# Designing a nanobody against the exodeoxyribonuclease 7 small subunit

The target is the exodeoxyribonuclease 7 small subunit from Alicyclobacillaceae.

Target sequence: MTPKETDNSDLTFELAMRRLEETVRLLEAGELTLSDSIERYKEAMQLVQFCRTQLDRAELEIERLLAEDGADKEENGA

Starting nanobody, numbered sequentially along the chain: QVQLQESGGGLVQPGGSLRLSCAASGFTFSFYWMSWVRQAPEKGLEWVSTILLDSSNSYYKDSVKGRFTVSRDNAKNTLYLQMNSLKPEDAAQYYCAREGFTPSGSFLEGIDLRGQGTQVTVSS

Structure prediction before any mutation:
């Protein structure tokens, strides 16, 4: 039995969403130079793609769990 | 010159307290999430705490929750770690670290700048 450490270091989706929100706020404030704004926009695009990938993985995991429930019910019904 | 300089480490008895400081220079401190990480002898680097752009949003390793408090003063470009109820397992070199903007799977993997560290020793 290996204890699993509960740790905030694994909050990848929540972290990315917070960073996106902060980046949008910085862009909206209008206090950045043009070059800084371009860099922040590029970072925001990367964050959106990262978040989309995490949602896609979660959808696949849900589909897997639903298939396992169906297989368990069939097995029990036999 | 982009720099992080830690201070405030020292020797303390179990149950004691220390306050670490980290002075940042050469970059816009208020734009970055900041972290504390630590390394004990013969162990890898371990994440301790992260604070977002202001002090109202912070994250902690479970073993230090309730004992450690991370804070920042953006006007002074300074990050702090208040460590209370120190335990022997907290003894380590403590590093101030900056989180980069590139998405990563963890706070530890997101670090793009680290200071030289300050030693915390907890003796019985």
């Amino acid at each position: 039995m290996t204890p699993k450490e509960t740790d905030n270091s694994d909050l990848t989706f929540e972290l990315a969403m917070r960073r996106l929100e902060e980046t949008v706020r910085l862009l909206e404030a209008g206090e950045l130079t043009l070059s800084d704004s371009i860099e922040r926009y590029k970072e925001a695009m990367q964050l959106v793609q990262f978040c989309r990938t995490q949602l896609d993985r979660a959808e696949l995991e849900i589909e897997r769990l639903l298939a396992e429930d169906g297989a368990d019910k069939e097995e029990n019904g036999a | 010159q982009v720099q992080l300089q830690e201070s405030g480490g020292g020797l303390v008895q179990p149950g004691g307290s220390l306050r670490l400081s980290c002075a940042a220079s050469g970059f816009t401190f208020s734009f970055y999430w900041m972290s504390w990480v630590r390394q004990a002898p013969e162990k890898g680097l371990e994440w301790v705490s992260t604070i977002l752009l202001d002090s109202s949003n912070s994250y902690y390793k479970d073993s230090v929750k309730g004992r450690f408090t991370v804070s920042r003063d953006n006007a002074k470009n300074t990050l702090y770690l208040q460590m209370n109820s120190l335990k022997p397992e907290d003894a380590a070199q403590y590093y101030c670290a900056r989180e980069g903007f590139t998405p990563s799977g963890s706070f530890l993997e997101g670090i793009d700048l680290r200071g030289q560290g300050t030693q915390v020793t907890v003796s019985s």

All structures and binding outcomes described here are computed predictions, not measurements.

## 1. Trp33Lys

How does Trp33Lys, in CDR1, alter the way the binder recognises the target?

Result: Predicted recognition worsens.

Binder Trp33 lies against target Leu15, Arg18, Arg19 and Glu22, and hydrogen bonds to that glutamate. With lysine, the binder cannot be placed reliably. Losing the broad ring and bringing a positive charge near two arginines may both hurt. The starting design remains the template, the best design so far, on which each variant is built.

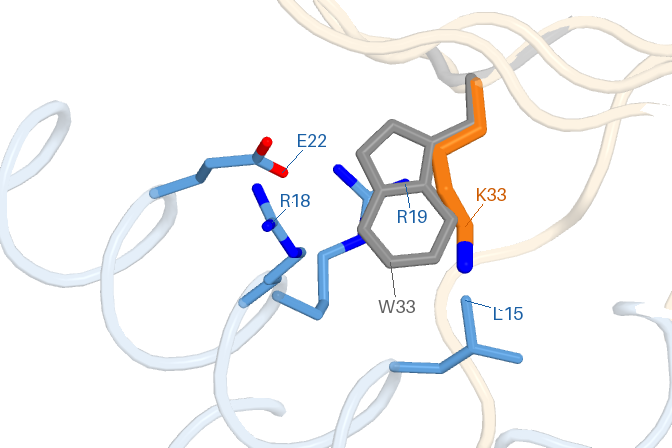
Trp33Lys overlaid on the template's pose, with the old side chain gray, the new one orange, and target Leu15, Arg18, Arg19 and Glu22 blue. In every panel, a dashed line is a polar contact in that particular model; the text follows the consensus of the predictions, so the two can differ.

## 2. Asn57Ile

Does Asn57Ile, in CDR2, make this a better or a worse binder?

Result: Neither; it is predicted to stay comparable.

Isoleucine cannot keep the asparagine's hydrogen bond to target Arg18 and only grazes that residue. The pose shifts: binder Ser104 gains a backbone hydrogen bond to target Thr12, while binder Pro103 stops packing against target Gln46. These changes may offset one another, and the replacement is not kept.

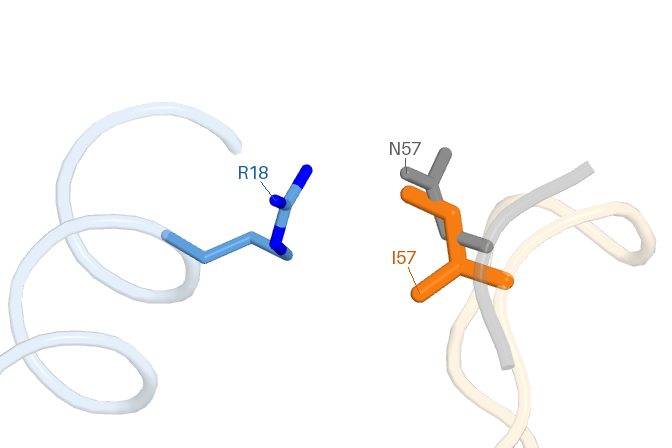
Asn57Ile beside target Arg18.

## 3. Phe101Tyr/Phe107Val

How would binding shift if CDR3 took on Phe101Tyr/Phe107Val?

Result: It would be expected to weaken.

In the template, Phe101 rests against target Arg40 and Glu43, and Phe107 against target Ser9 and Leu15. The variant adds a hydroxyl to one ring and exchanges the other for a small branched side chain. No dependable pose emerges, and the two effects cannot be separated.

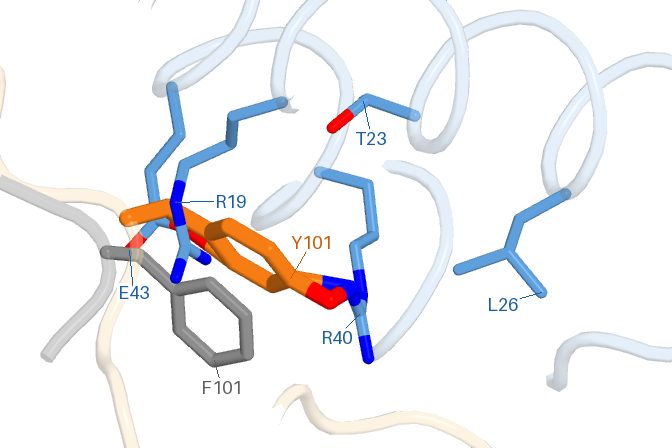
Phe101Tyr among target Arg19, Thr23, Leu26, Arg40 and Glu43.

## 4. Leu53Asn

Does the CDR2 variant Leu53Asn bind less or more avidly than the template?

Result: Less avidly, by prediction.

Binder Leu53 leans on target Glu22, whereas the variant's placement is uncertain. Glutamate has a nonpolar stem beneath its charged tip, which leucine may cover better than polar asparagine does.

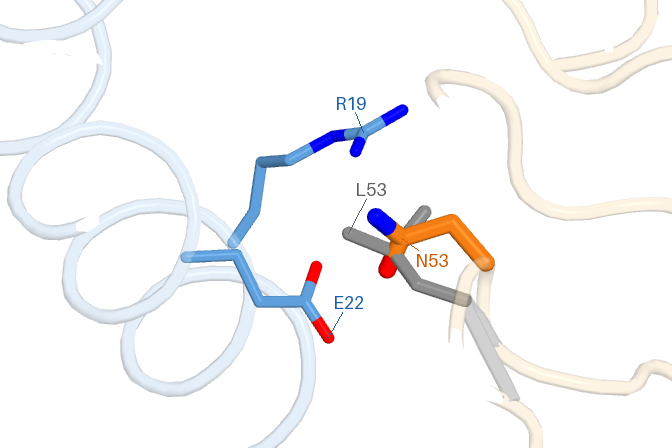
Leu53Asn overlaid on the template's pose, near target Arg19 and Glu22.

## 5. Phe107Tyr

Which direction does binding move with Phe107Tyr?

Result: Predicted binding moves downward.

Just one hydroxyl is added to the ring that meets target Ser9 and Leu15, yet the complex is no longer modelled with confidence. The hydroxyl may lack room, or may shed water without finding a hydrogen bond partner.

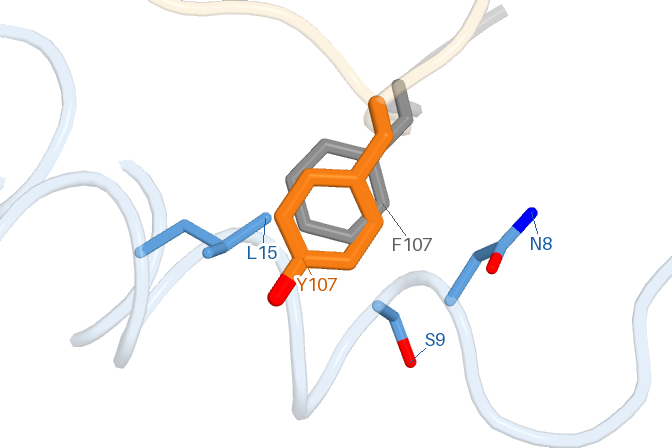
Phe107Tyr with target Asn8, Ser9 and Leu15.

## 6. Leu53His

How does Leu53His alter recognition of the target?

Result: Modelled recognition worsens.

A flat, polar ring replaces the leucine lying against target Glu22, and no clear binding mode is found. Together with the asparagine variant, this suggests that the position prefers an aliphatic side chain to a potential hydrogen bond donor.

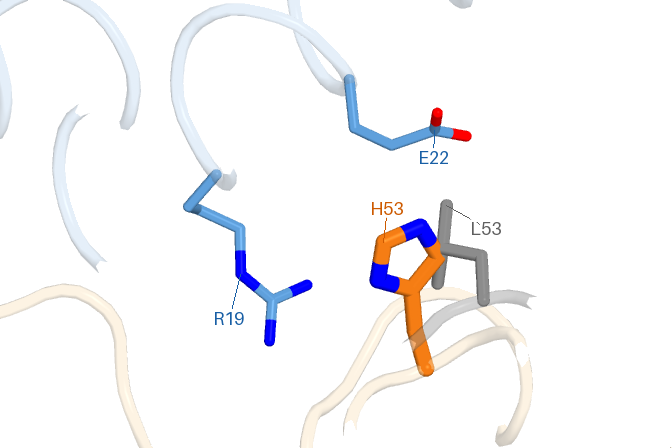
Leu53His near target Arg19 and Glu22.

## 7. Phe101Tyr/Phe107Tyr

Does Phe101Tyr/Phe107Tyr give a better or a worse binder?

Result: A worse binder, as computed.

Both CDR3 side chains stay aromatic but become more polar, and the variant has no trustworthy pose. Phe107Tyr is already unfavorable alone, so this says little about tyrosine at binder position 101.

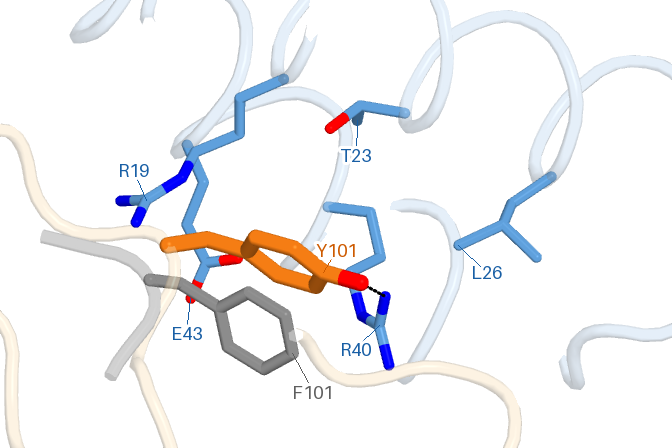
Phe101Tyr with target Arg19, Thr23, Leu26, Arg40 and Glu43.

## 8. Tyr59Gly/Phe107Asp

How would binding shift with Tyr59Gly/Phe107Asp?

Result: It is predicted to weaken.

Binder Tyr59, in CDR2, covers target Leu11 and Leu15, and binder Phe107 also meets that Leu15. Glycine offers no side chain and aspartate is charged, so the pair probably strips nonpolar cover from these leucines. Where the variant would sit is unclear.

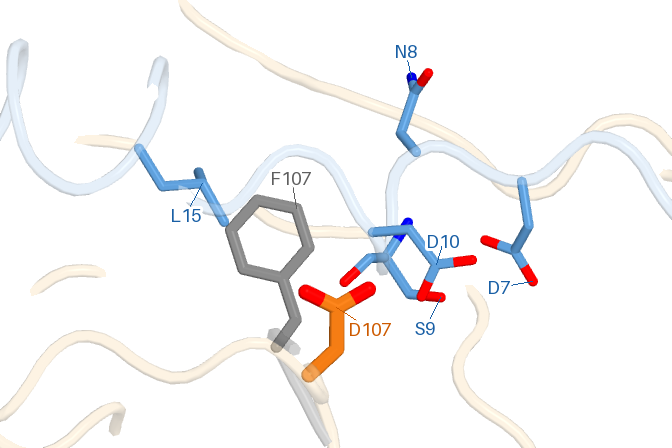
Phe107Asp overlaid on the template's pose, near target Asp7, Ser9, Asp10 and Leu15.

## 9. Gly100Lys

Does the CDR3 variant Gly100Lys bind less or more avidly than the template?

Result: Far more avidly, according to the prediction.

The glycine only brushes target Arg19, whereas the long, positive lysine forms a salt bridge with target Glu39. The pose also shifts. Binder Phe31 and Leu53 gain backbone hydrogen bonds to target Arg40 and Glu22 respectively, and binder Phe101 trades packing against target Arg40 for Leu11. Binder Trp33 loses its packing against target Leu15 and Glu22.

The gain may come from both the charge pair and the new seating. This variant becomes the template.

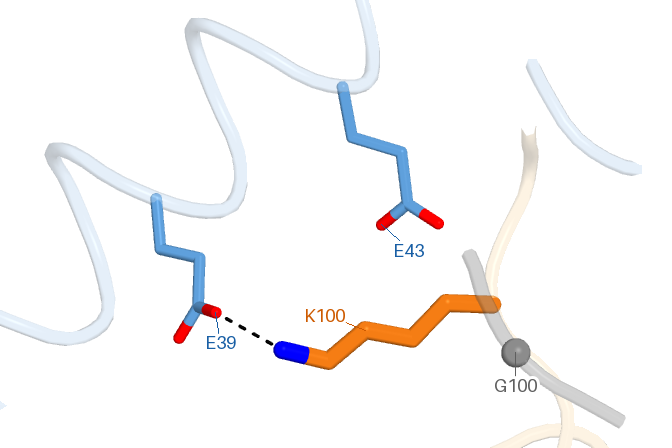
Gly100Lys with target Glu39 and Glu43.

## 10. Thr50Arg/Asp54Tyr

Which way does binding move with Thr50Arg/Asp54Tyr, both in CDR2?

Result: Sharply downward, as modelled.

Binder Thr50 and Asp54 make only glancing contact with target Arg19 and Glu22 respectively. Both replacements are bulkier, and no convincing complex results. Crowding or repulsion from target Arg19 could be responsible, but neither replacement is tested alone.

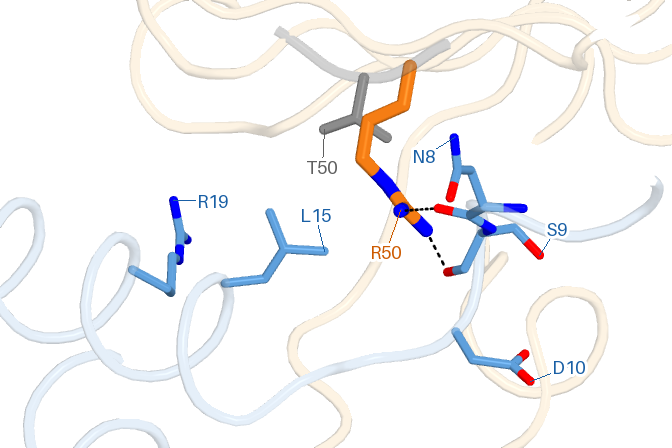
Thr50Arg near target Asn8, Ser9, Asp10, Leu15 and Arg19.

## 11. Leu52Tyr/Tyr59Val

How does Leu52Tyr/Tyr59Val, in CDR2, alter recognition?

Result: Predicted recognition improves.

Binder Leu52 sits against target Leu15, Arg18 and Glu22. Tyrosine keeps these contacts, extends its packing to target Arg19, and hydrogen bonds to both that arginine and the Leu15 backbone. Its ring and polar tip appear well suited to this mixed helical surface. At binder position 59, the smaller valine still reaches target Leu15.

The new contacts belong to Tyr52, but the credit goes to the pair. Both join Lys100 in the template.

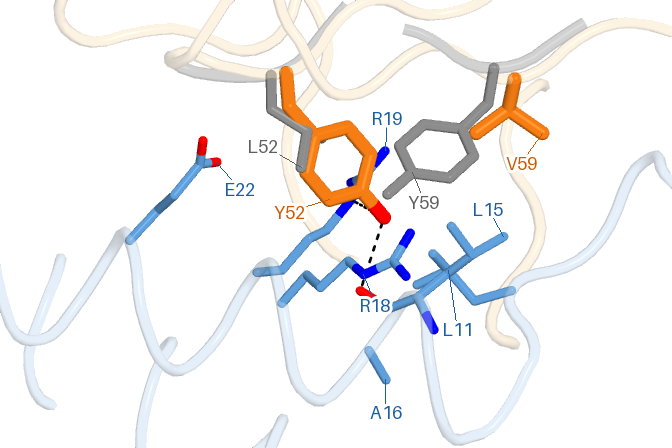
Leu52Tyr/Tyr59Val with target Leu11, Leu15, Arg18, Arg19 and Glu22.

## 12. Glu99Ser/Pro103Val

Does Glu99Ser/Pro103Val, in CDR3, make a better or a worse binder?

Result: A far worse binder, by prediction.

Binder Glu99 forms a salt bridge with target Arg19, which neutral serine cannot reproduce. Binder Pro103 now only skims target Gln46 and Phe50, though its rigid ring may shape the loop. Either loss could explain why the variant finds no reliable placement.

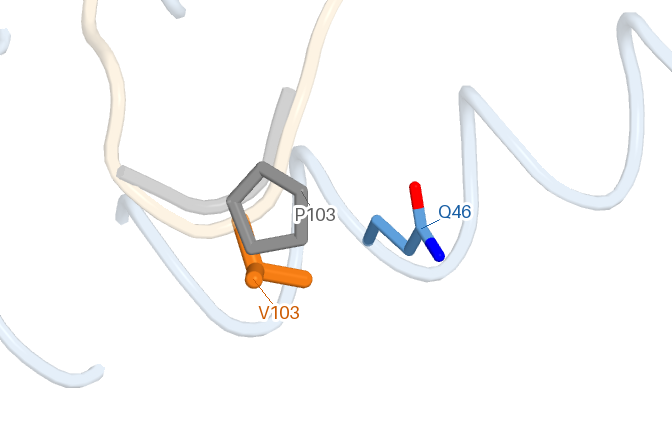
Pro103Val beside target Gln46.

## 13. Leu53Arg/Glu99Gln

How would binding shift if the binder took on Leu53Arg/Glu99Gln?

Result: It would be expected to weaken greatly.

Binder Arg53 retains leucine's packing against target Glu22 and Leu26 and forms salt bridges with target Glu22 and Glu43. However, it also approaches the target's like-charged Arg19 and Arg40. Binder Gln99 makes a backbone hydrogen bond to target Arg19 in place of the salt bridge. Among other changes, binder Phe31 loses its hydrogen bond to target Arg40.

The repulsion and lost contacts apparently outweigh the new salt bridges, though each replacement's share is unknown.

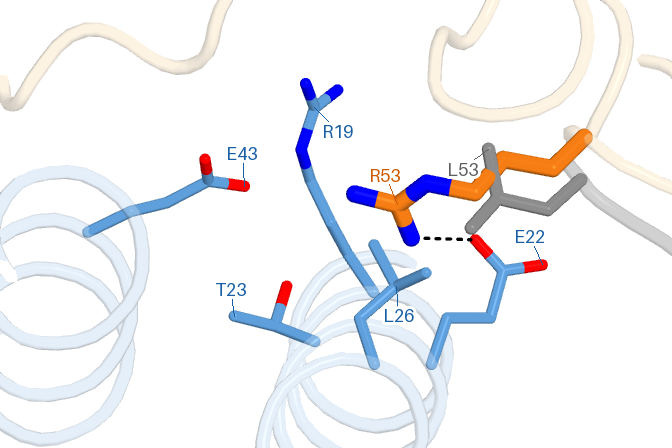
Leu53Arg among target Arg19, Glu22, Thr23, Leu26 and Glu43.

## 14. Gly110Gln

Does the CDR3 variant Gly110Gln bind less or more avidly than the template?

Result: Less avidly, as computed.

Binder Gly110 has no consistent contact with the target. Glutamine adds only a faint touch on target Arg19, while Asp62 in the binder's framework stops packing against target Asn8. Glycine may allow a loop shape that glutamine disfavors, although the contacts do not establish this.

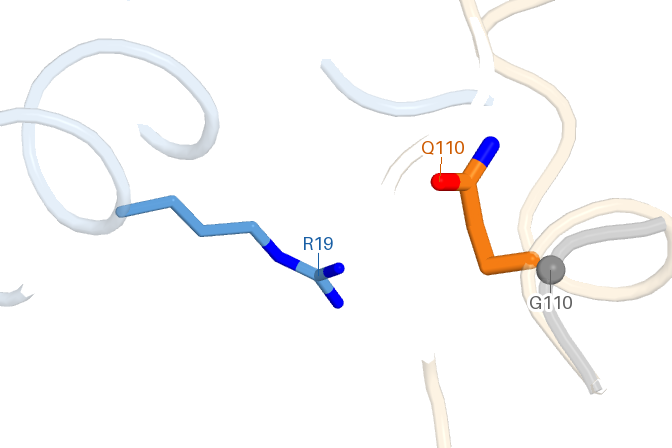
Gly110Gln near target Arg19.

## 15. Tyr32Phe/Asp54Leu

Which direction does binding move with Tyr32Phe/Asp54Leu, spanning CDR1 and CDR2?

Result: Predicted binding moves steeply downward.

Both replacements remove polar groups. Before and after, binder positions 32 and 54 scarcely reach target Arg40 and Glu22 respectively, so local contacts do not explain the drop. The losses lie elsewhere: binder Tyr52 no longer hydrogen bonds to target Arg19, and binder Trp33 and Asp62 lose packing against target Glu43 and Asn8 respectively. An indirect effect on the loops is plausible.

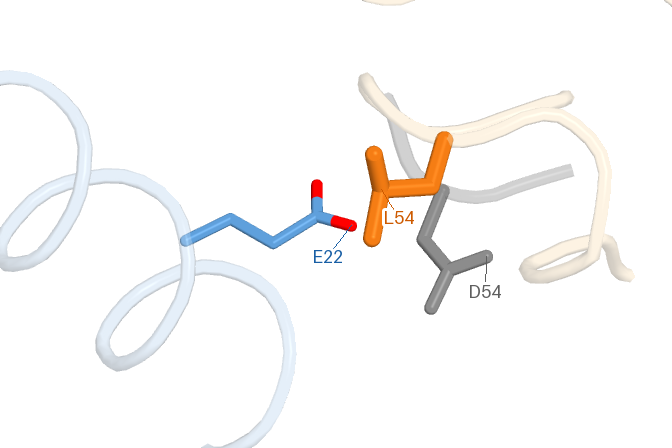
Asp54Leu beside target Glu22.

## 16. Leu53Tyr/Phe101Arg

How does Leu53Tyr/Phe101Arg alter recognition?

Result: Modelled recognition worsens greatly.

In the template, Phe101 nestles among target Leu11, Glu43, Gln46, Leu47 and Phe50, with a backbone hydrogen bond to Glu43. Arginine brings charge to this partly hydrophobic site, while tyrosine adds bulk where binder Leu53 fits against target Glu22 and Leu26. Either could disrupt packing, but the pose is too uncertain to show how.

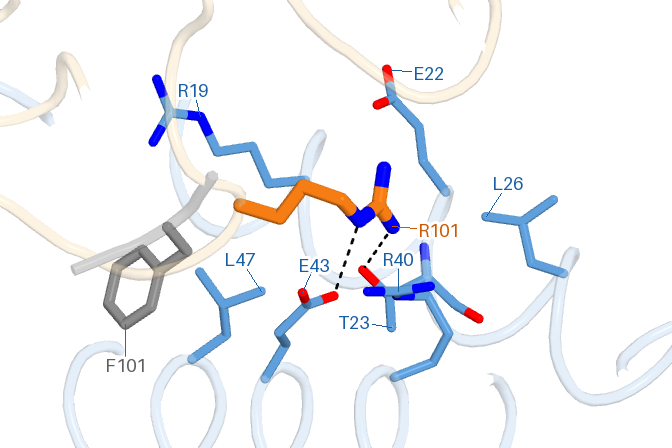
Phe101Arg among target Arg19, Glu22, Leu26, Arg40, Glu43 and Leu47.

## 17. Phe101Lys

Does Phe101Lys alone make a better or a worse binder?

Result: A far worse binder, in the prediction.

This variant isolates binder position 101, and it yields no credible pose. A flexible, charged chain probably cannot replace the ring against target Leu11, Leu47 and Phe50, even with target Glu43 nearby. Lysine thus has opposite predicted effects at neighbouring binder positions 100 and 101.

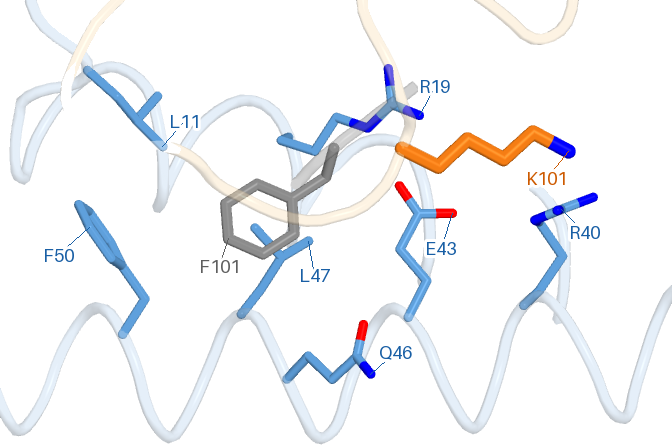
Phe101Lys with target Leu11, Glu43, Gln46, Leu47 and Phe50.

## What this target wants from a binder

The best design is variant 11, carrying Leu52Tyr/Tyr59Val/Gly100Lys. It is predicted to bind far better than the starting nanobody, with moderate confidence in its interface.

Final sequence: QVQLQESGGGLVQPGGSLRLSCAASGFTFSFYWMSWVRQAPEKGLEWVSTIYLDSSNSVYKDSVKGRFTVSRDNAKNTLYLQMNSLKPEDAAQYYCAREKFTPSGSFLEGIDLRGQGTQVTVSS

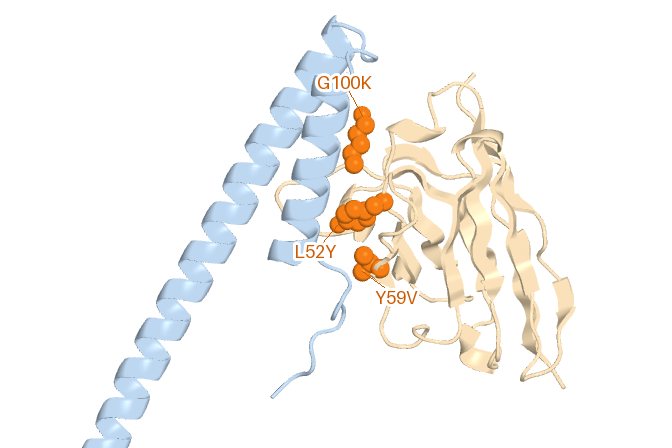
The final complex, with the target pale blue, the binder pale orange, and the side chains from Leu52Tyr/Tyr59Val/Gly100Lys as orange spheres.

Along the target helix from Leu15 to Leu26, the predictions favor aromatic side chains that can also hydrogen bond, binder Trp33 and Tyr52, flanked by nonpolar Phe31, Leu53 and Val59. Tyr52 and Val59 are supported only as a pair.

In CDR3, they favor phenylalanine at 101, against target Leu11, Leu47 and Phe50, and at 107, against the target loop from Ser9 to Leu11. Binder Gly105 and Phe107 hold that loop through backbone hydrogen bonds, while framework Trp47 and Asp62 meet target Asn8.

Charge is favored at particular sites. Binder Glu99 pairs with target Arg19, and Lys100 gives a large predicted gain by itself, although its salt bridge to target Glu39 is not among the final model's main contacts.

The predictions argue against lysine at binder positions 33 and 101, polar replacements at 53, tyrosine at 107 and glutamine at 110. They also favor caution with binder Tyr32, Thr50, Asp54 and Pro103: these hardly meet the target, yet every paired replacement involving them fares much worse.